Nanobody mutations against a bacterial Aha1-like protein

The target was a bacterial Activator of Hsp90 ATPase homologue 1/2-like C-terminal domain-containing protein: MTASTQHELVLVREFDAPREKIYKAWTDPDLMKQWFVPRPWGVAEATLDVRAGGSSVIVMQDPEGNQYPNRGVYLEIVKNEKIVFTDAYTSAWEPAEKPFFTGVILLEDLGNGRTKYTAKALHWRAEDKETHEKMGFHEGWGKAADQLAELLAKM

The starting binder was a 119-residue nanobody (VHH): QVQLVESGGGLVQPGGSLRLSCAASGRTSILLMDNWVRQPPGKGLEWVSGINYDGSRKTYADSVEGRFTIIRDNDKKMVYLQMTSLKTEDTAVYYCARTIFGRGGPVYEGQGTQVTVSS

The predicted pose of the binder on its target:
């Protein structure tokens, strides 16, 4: 079935860092705050229960101090290899009012301390994929990935 | 904080014009893109147009290109959608929306404004 791949946006990078560091940057709230959103935006707070069924709350903040909570649950966690999360549910498995996408992070070992990083946003409808793309997926996820590379170099 | 209030909708005949307004309280962010999104009766949300923080890049859905113009006035903290040559298929509730360059879903702050195109 190719419908889900027709409704996805994908960013691919090769990082000069092992999978373990990238996984830690995605799962440690203190590290996530350093890279996750393009500067001068930031993450005011992150609470991550990293397990299948665990909740994820990332509070993004603009330069004026307005906060934008991003709530979801993890669907699949494979240590150092795969992270899947969705905004379709809040904690306690309550359906969200306005689900938008499911994220898939894949980390593949390339050898010599390098990783192939694949970040996907999966959408239920083509219109949602188009909306996400027009609202800046490539620019925003790309800038965040650049910031992730900077963080990895210091870890 | 951020409050977005849509206005300017109404009933108009095909071929007519309307100008929608989105009032944003607070400050414009250099990274925030403003968008118009619409929901036709019984259908899901459909992206219409977007404009970046300084107005240097404007984008439109194919269905409205050439007929709609998005405009930003940062001094007045307003975003507008100038609609011309309206068609019955433009009937929808129109929302303005913001996003953090796609890191999360769009943020909708108001109840939208109804546009009805009918003879």
């Amino acid at each position: 079935m190719t419908a889900s791949t027709q409704h996805e946006l994908v960013l691919v990078r090769e990082f000069d860092a092992p999978r373990e560091k990238i996984y830690k940057a995605w799962t440690d709230p203190d590290l996530m705050k350093q890279w996750f959103v393009p500067r001068p935006w930031g993450v005011a707070e992150a609470t991550l229960d990293v397990r299948a069924g665990g909740s994820s709350v990332i509070v993004m903040q603009d330069p004026e101090g307005n906060q934008y909570p991003n709530r979801g649950v993890y669907l699949e966690i494979v240590k150092n290899e795969k992270i899947v999360f969705t905004d379709a549910y809040t904690s306690a498995w309550e359906p969200a009012e306005k689900p938008f996408f499911t994220g898939v992070i894949l980390l593949e070992d390339l050898g010599n301390g390098r990783t192939k990083y694949t970040a996907k946003a999966l959408h239920w409808r083509a219109e949602d994929k188009e909306t996400h793309e027009k609202m800046g997926f490539h620019e925003g996820w790309g800038k965040a990935a650049d910031q992730l590379a900077e963080l990895l170099a210091k870890m | 904080q951020v409050q977005l209030v849509e206005s300017g909708g109404g009933l108009v005949q095909p071929g007519g014009s309307l100008r929608l307004s989105c009032a944003a309280s607070g400050r414009t962010s250099i990274l925030l893109m403003d968008n118009w999104v619409r929901q036709p009766p019984g259908k899901g949300l459909e992206w219409v147009s977007g404009i970046n923080y300084d107005g240097s890049r404007k984008t439109y859905a194919d269905s409205v290109e050439g007929r709609f113009t998005i405009i930003r006035d940062n001094d007045k903290k307003m975003v507008y959608l100038q609609m011309t040559s309206l068609k019955t298929e433009d009937t929808a509730v129109y929302y303005c929306a913001r996003t953090i360059f796609g890191r999360g879903g769009p943020v909708y702050e108001g109840q939208g404004t109804q546009v009805t195109v009918s003879s």

Residues are numbered sequentially along each chain, not by an antibody scheme. The site on the target comprised a loop at F36–W41, strands carrying M60, Y68 and N70, a loop around K98–F100, and a largely helical stretch from T131 to K143. The nanobody's CDR3 loop lay across the middle, with CDR1 beside target P40 and W41, and framework residue W47 against target T131, K134 and M135. All structures and outcomes here were predicted computationally, not measured. Each mutant was made from the best design so far, called the parent, and compared with it.

1. I100→L, in CDR3, scored about level with the parent and was not kept. Leucine lay against target W41, M60 and Y68, just as isoleucine had. The two side chains have the same size and differ only in branching, and this hydrophobic patch apparently accepted either shape.

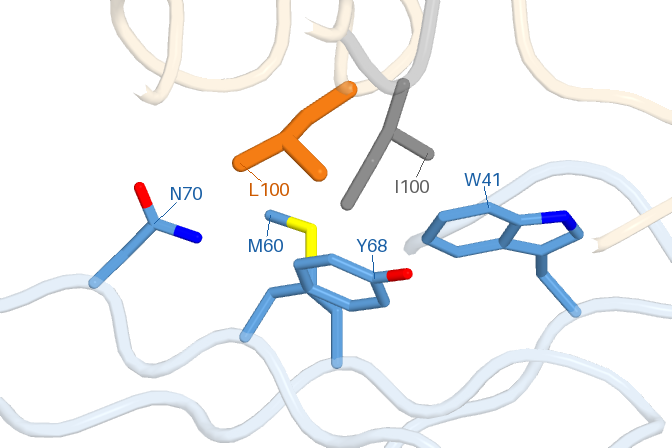
I100→L beside target W41, M60 and Y68, with the old side chain gray, the new one orange and target residues blue. In every panel, a dashed line is a polar contact in that particular model; the text follows the consensus of the predictions, so the two can differ.

2. N35→L/R57→Y left predicted affinity about the same, so the parent stayed. Binder position 35, just after CDR1, still touched target M135. Near CDR2, tyrosine gave up the arginine's salt bridge to target E139 and only grazed K134. Binder Q1, V2 and L45 picked up contacts, while L31 lost target P40. Either the salt bridge mattered little or the gains offset its loss.

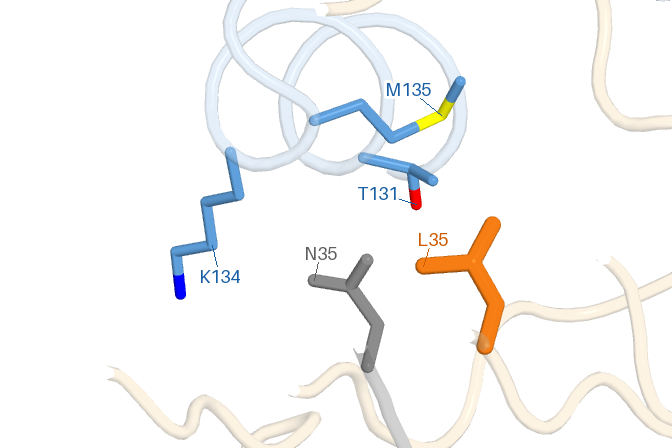
N35→L with target T131, K134 and M135.

3. R57→Q/G102→V scored below the parent. Binder R57 had paired with target E139, and the backbone of G102, in CDR3, had hydrogen-bonded to target H132 and W141. The mutant could not be placed reliably on the target, so its contacts were unknown. Removing the charge, stiffening the loop with a branched side chain, or both could have been responsible.

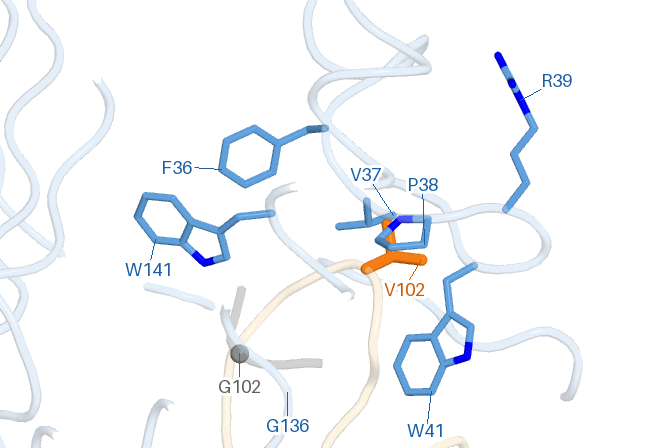
G102→V laid onto the parent's pose, near target F36–R39, W41, G136 and W141.

4. T28→P was expected to reduce affinity. This CDR1 threonine had only brushed target E64, so its direct contacts did not explain the result, and the mutant gave no dependable binding geometry. Proline restricts the backbone and removes an amide hydrogen, which may have disturbed the loop.

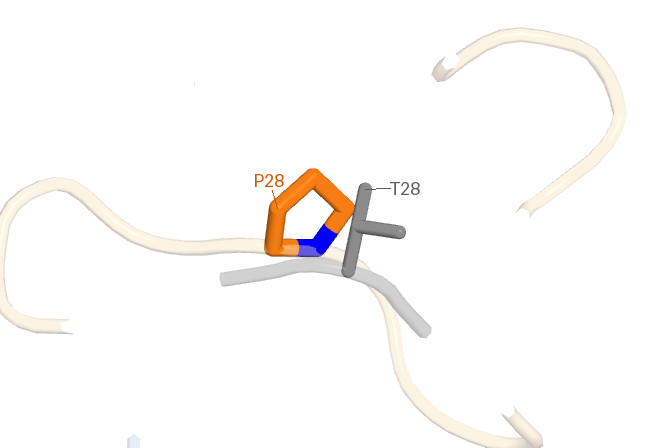
T28→P, with no target residue close enough to be drawn.

5. G102→I scored below the parent. Where glycine had made backbone hydrogen bonds to target H132 and W141, the isoleucine mutant had no trustworthy placement. Here a change at 102 alone was enough to do harm, suggesting that the loop needed glycine's small size or backbone freedom.

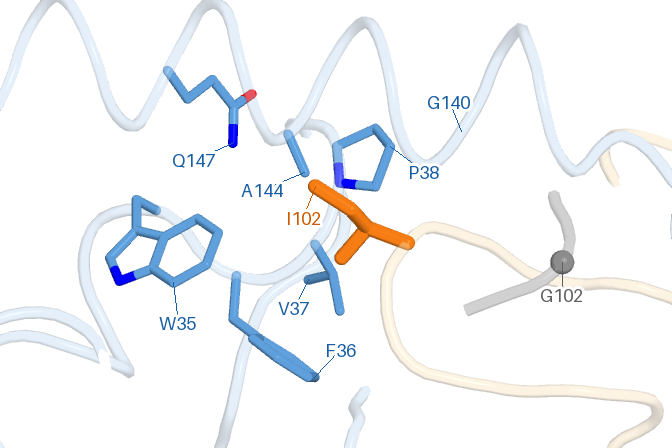
G102→I laid onto the parent's pose, near target W35–P38, G140 and A144.

6. F101→I, in CDR3, was expected to enhance affinity, and this mutant became the parent. Phenylalanine had rested on target G140, whereas isoleucine touched both E139 and G140. Elsewhere, binder I30 gained a backbone hydrogen bond to target W41, and V2 and L45 reached target Y68 and K98, although I100 lost target M60. A glycine leaves the surface of a helix exposed, and a compact aliphatic side chain may have fitted there better than a ring.

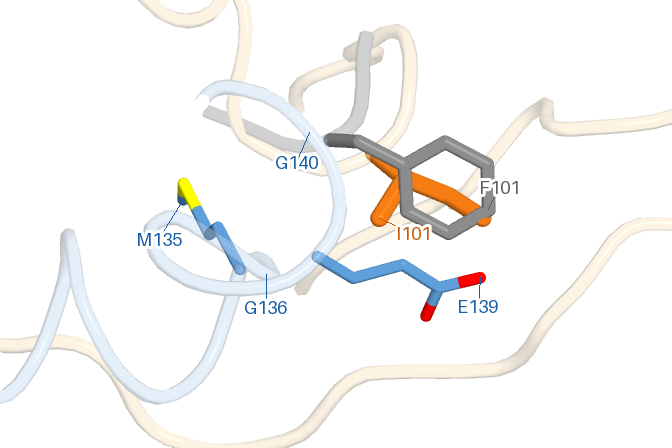
F101→I with target M135, G136, E139 and G140.

7. With G102→H, the design scored below the parent. Histidine hydrogen-bonded to the backbone of target F36, touched V37, P38, M60, G140 and W141, and retained a backbone bond to W141. However, glycine's backbone bonds to target H132 and M135 were gone, and the nanobody shifted, pulling its V2 off target N66 and Y68. The added contacts apparently did not make up for the original seating of the loop.

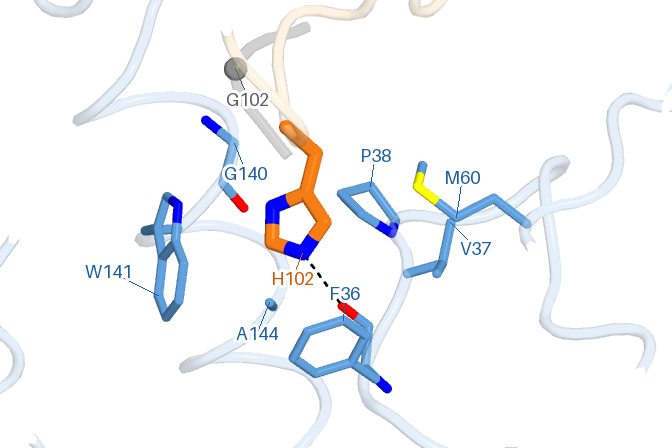
G102→H among target F36–P38, M60, G140 and W141.

8. I101→L/R103→L scored above the parent, and both CDR3 mutations were carried forward. L101 kept target E139 and G140 and also reached K143. R103 had touched target F36 and P38 and hydrogen-bonded to the F36 backbone; leucine instead nestled among V37, P38, M60, G140 and W141, a nonpolar pocket that plausibly suited it better than a charge. Binder I100 gained contact with target M60 and Y68, while G105 lost its backbone bond to target N70. This comparison alone could not divide the credit.

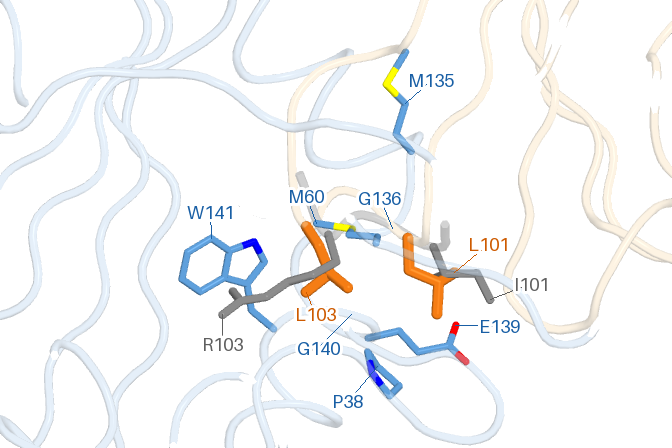
I101→L/R103→L with target P38, M60, M135 and E139–W141.

9. The reversion L101→I was expected to reduce affinity. Isoleucine added a backbone hydrogen bond with target G140 but no longer reached K143, and neighboring binder I100 lost target Y68. Because L103 stayed in place, this mutant showed that leucine at 101 contributed in its own right, perhaps through its reach along the helix.

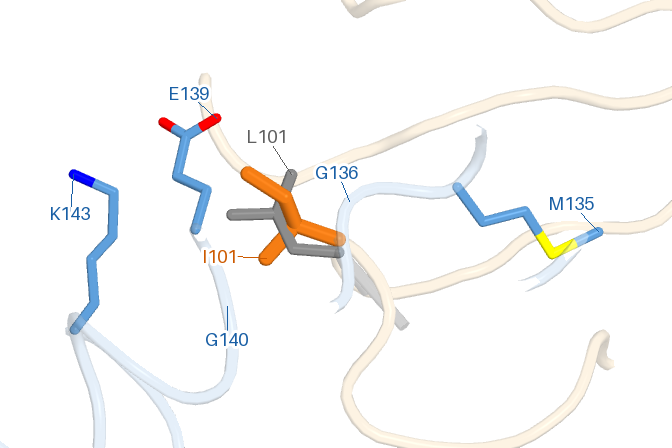
L101→I beside target E139, G140 and K143.

10. M33→L, at the end of CDR1, made little difference to predicted affinity and was not adopted. Methionine had touched target K134 and M135, and leucine held only M135. The contact with K134 seemed dispensable while a hydrophobic side chain still met M135.

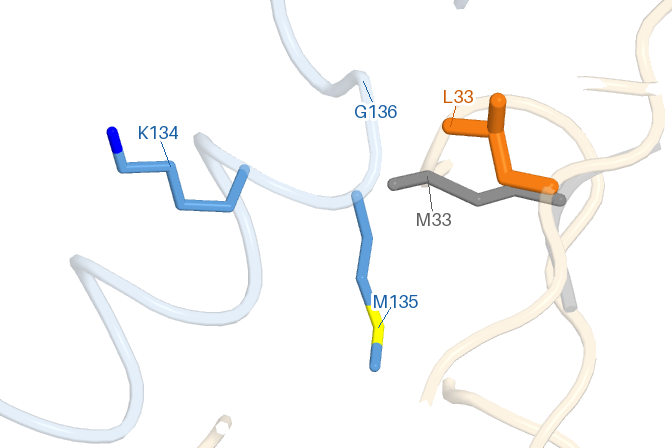
M33→L with target K134, M135 and G136.

11. V107→L scored on a par with the parent, and valine was retained. Both residues, late in CDR3, leaned on target Y68. The extra carbon found no new partner, so the position appeared to tolerate a longer side chain without rewarding it.

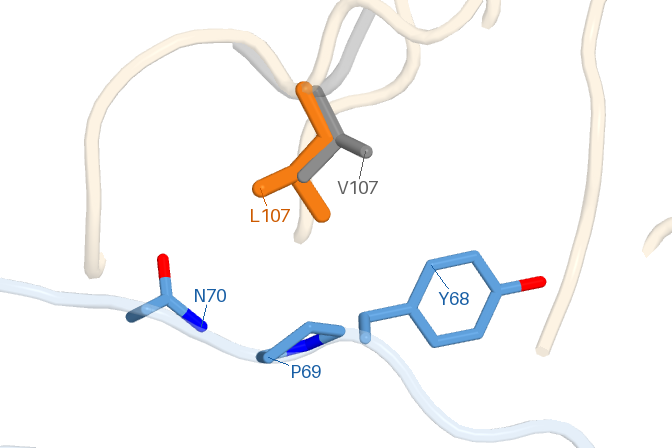
V107→L next to target Y68, P69 and N70.

12. Reduced affinity was predicted for I100→F. The ring met the same target residues as isoleucine: W41, M60 and Y68. Farther away, binder N35 lost target M135, and binder Y60 gained a backbone hydrogen bond to target K134. The local contacts did not explain the decline, but since leucine had been tolerated, the bulkier ring may have altered how the nanobody sat.

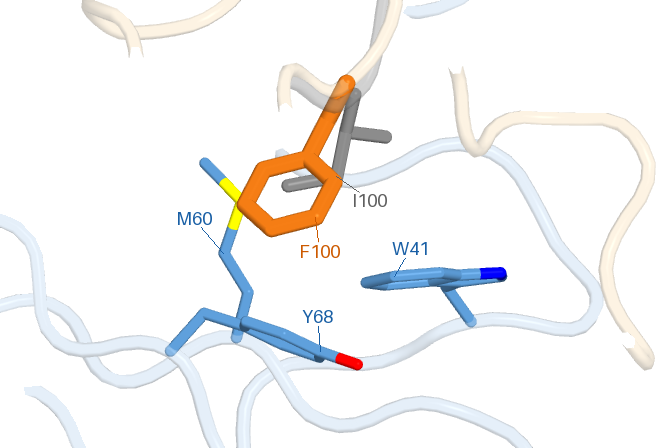
I100→F against target W41, M60 and Y68.

13. M33→N scored below the parent. The shorter, polar asparagine scarcely reached target M135, where methionine had covered both K134 and M135. The backbone hydrogen bond between binder G102 and target M135 also disappeared. Together with the neutral leucine mutant, this suggested that hydrophobic contact at 33 helped hold CDR3 against the helix.

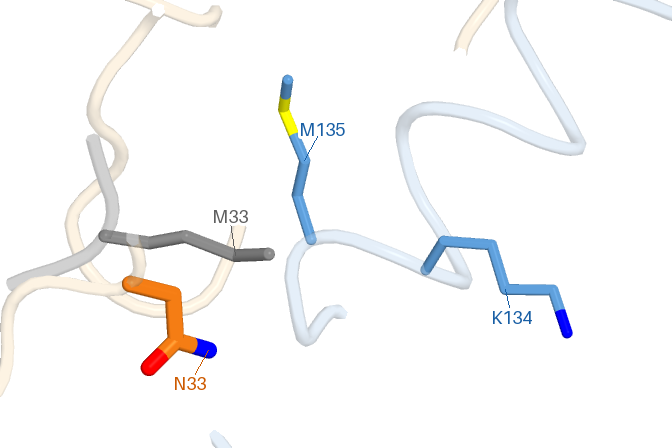
M33→N with target K134 and M135.

14. L101→Y was expected to reduce affinity sharply. Tyrosine kept only target E139, losing G140 and K143. Binder I100 also came away from target Y68, while binder Y60 gained a backbone bond to target K134. As with the original phenylalanine, an aromatic ring seemed a poorer match for this helix surface than an aliphatic side chain.

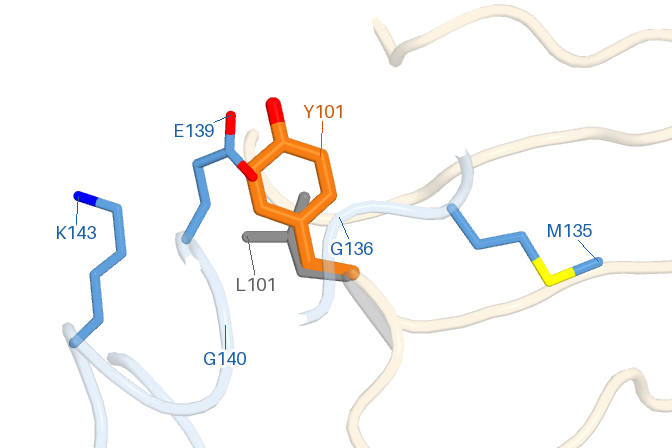
L101→Y near target M135, E139, G140 and K143.

15. L31→K, in CDR1, scored far below the parent. Leucine had lain against target P38 and W41, but lysine found no stable partner. The losses spread, with binder V2, M33 and L45 parting from target Y68, M135 and K98, respectively. Proline and tryptophan offer a largely nonpolar surface, and putting a charge there probably removed an anchor for the wider interface.

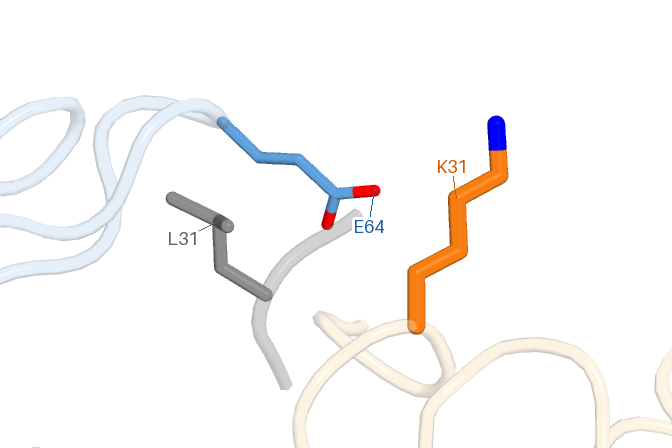
L31→K near target E64, with the parent laid onto the mutant's pose.

16. G105→K, in CDR3, scored above the parent and was carried forward. Glycine had only skimmed target N70, D87, F100 and F101. Lysine lay along target K98 and hydrogen-bonded to that residue's backbone, while its own backbone bonded to target N70. Binder W47 gained a backbone bond to target T131, though L45 and L103 lost target K98 and V37. Lysine's length and terminal amine probably let it reach a polar group that glycine left unused.

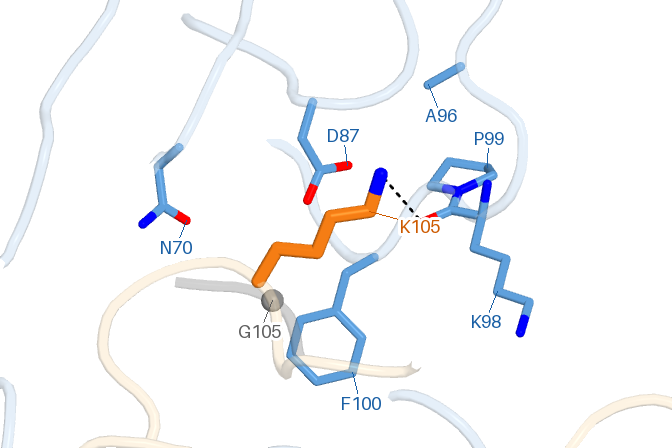
G105→K among target N70, D87, A96 and K98–F100.

17. For R98→V/P106→S, a large reduction in affinity was expected. On opposite sides of CDR3, binder R98 had rested on target Y68, and P106 on target F100 and M135. Neither replacement held a lasting contact. The nanobody shifted, with its T59 and Y60 engaging target K134 as Q1 and V2 left the target's strands. Lost packing and lost proline rigidity were both plausible causes, but neither mutation was tested alone.

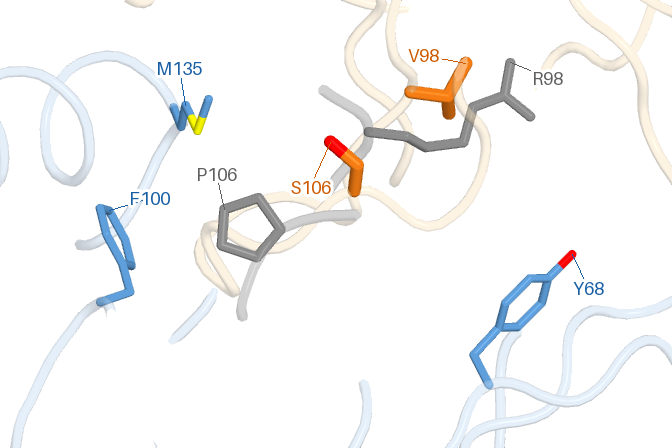
R98→V/P106→S with target Y68, F100 and M135.

18. M33→H/N35→I scored far below the parent. Isoleucine at 35 maintained contact with target M135, whereas histidine at 33 lost it. Binder I30 also lost target P40 and its backbone bond to W41, and Q1 left target P69, although L103 and K105 added contacts. The loss at 33 echoed the asparagine mutant, but the mutation at 35 could have shared the blame.

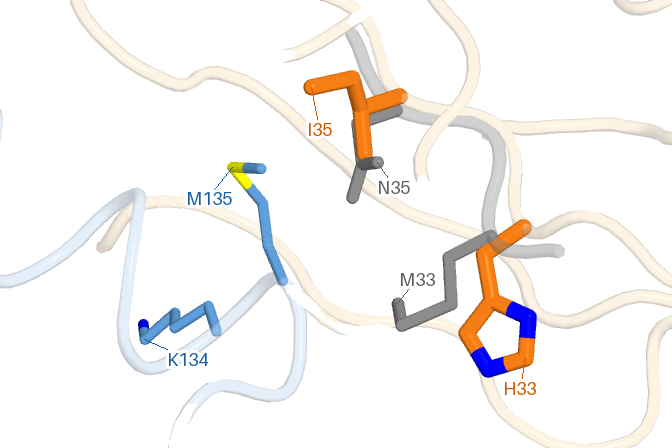
M33→H/N35→I beside target K134 and M135.

The best design overall was mutant 16, which carried F101→L/R103→L/G105→K. It scored far above the starting nanobody, and its interface was predicted with moderate confidence.

Its sequence was: QVQLVESGGGLVQPGGSLRLSCAASGRTSILLMDNWVRQPPGKGLEWVSGINYDGSRKTYADSVEGRFTIIRDNDKKMVYLQMTSLKTEDTAVYYCARTILGLGKPVYEGQGTQVTVSS

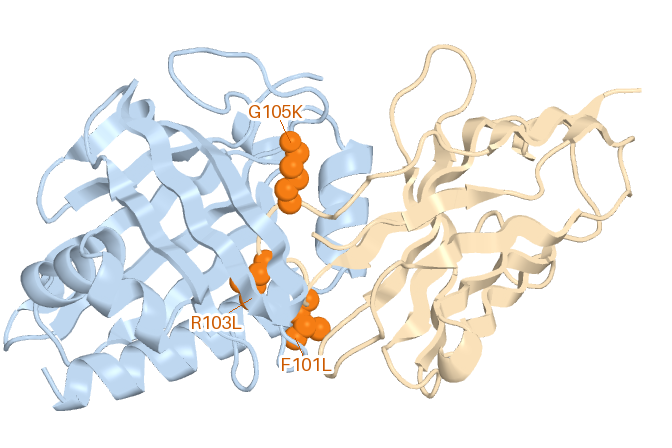
The final complex, with the target pale blue, the binder pale orange and side chains that differ from the start as orange spheres.

Against this target, the predictions favored a CDR3 with medium-sized aliphatic side chains around a glycine. That meant isoleucine or leucine at 100 for target W41, M60 and Y68, and leucine at 101 for target E139, G140 and K143. Glycine at 102 bonded through its backbone to target H132, M135 and W141. Leucine at 103 occupied the pocket by target P38, M60 and W141, although its separate benefit was not established. Lysine at 105 was favored over glycine, adding hydrogen bonds to target N70 and K98.

Around this core, the predictions favored keeping binder L31 on target P38 and W41, and methionine or leucine at 33 on target M135. They also favored retaining binder R98 and P106, which were tested only together. They disfavored replacing G102 with bulkier residues, aromatic rings at 100 or 101, lysine at 31, polar side chains at 33 and proline at 28.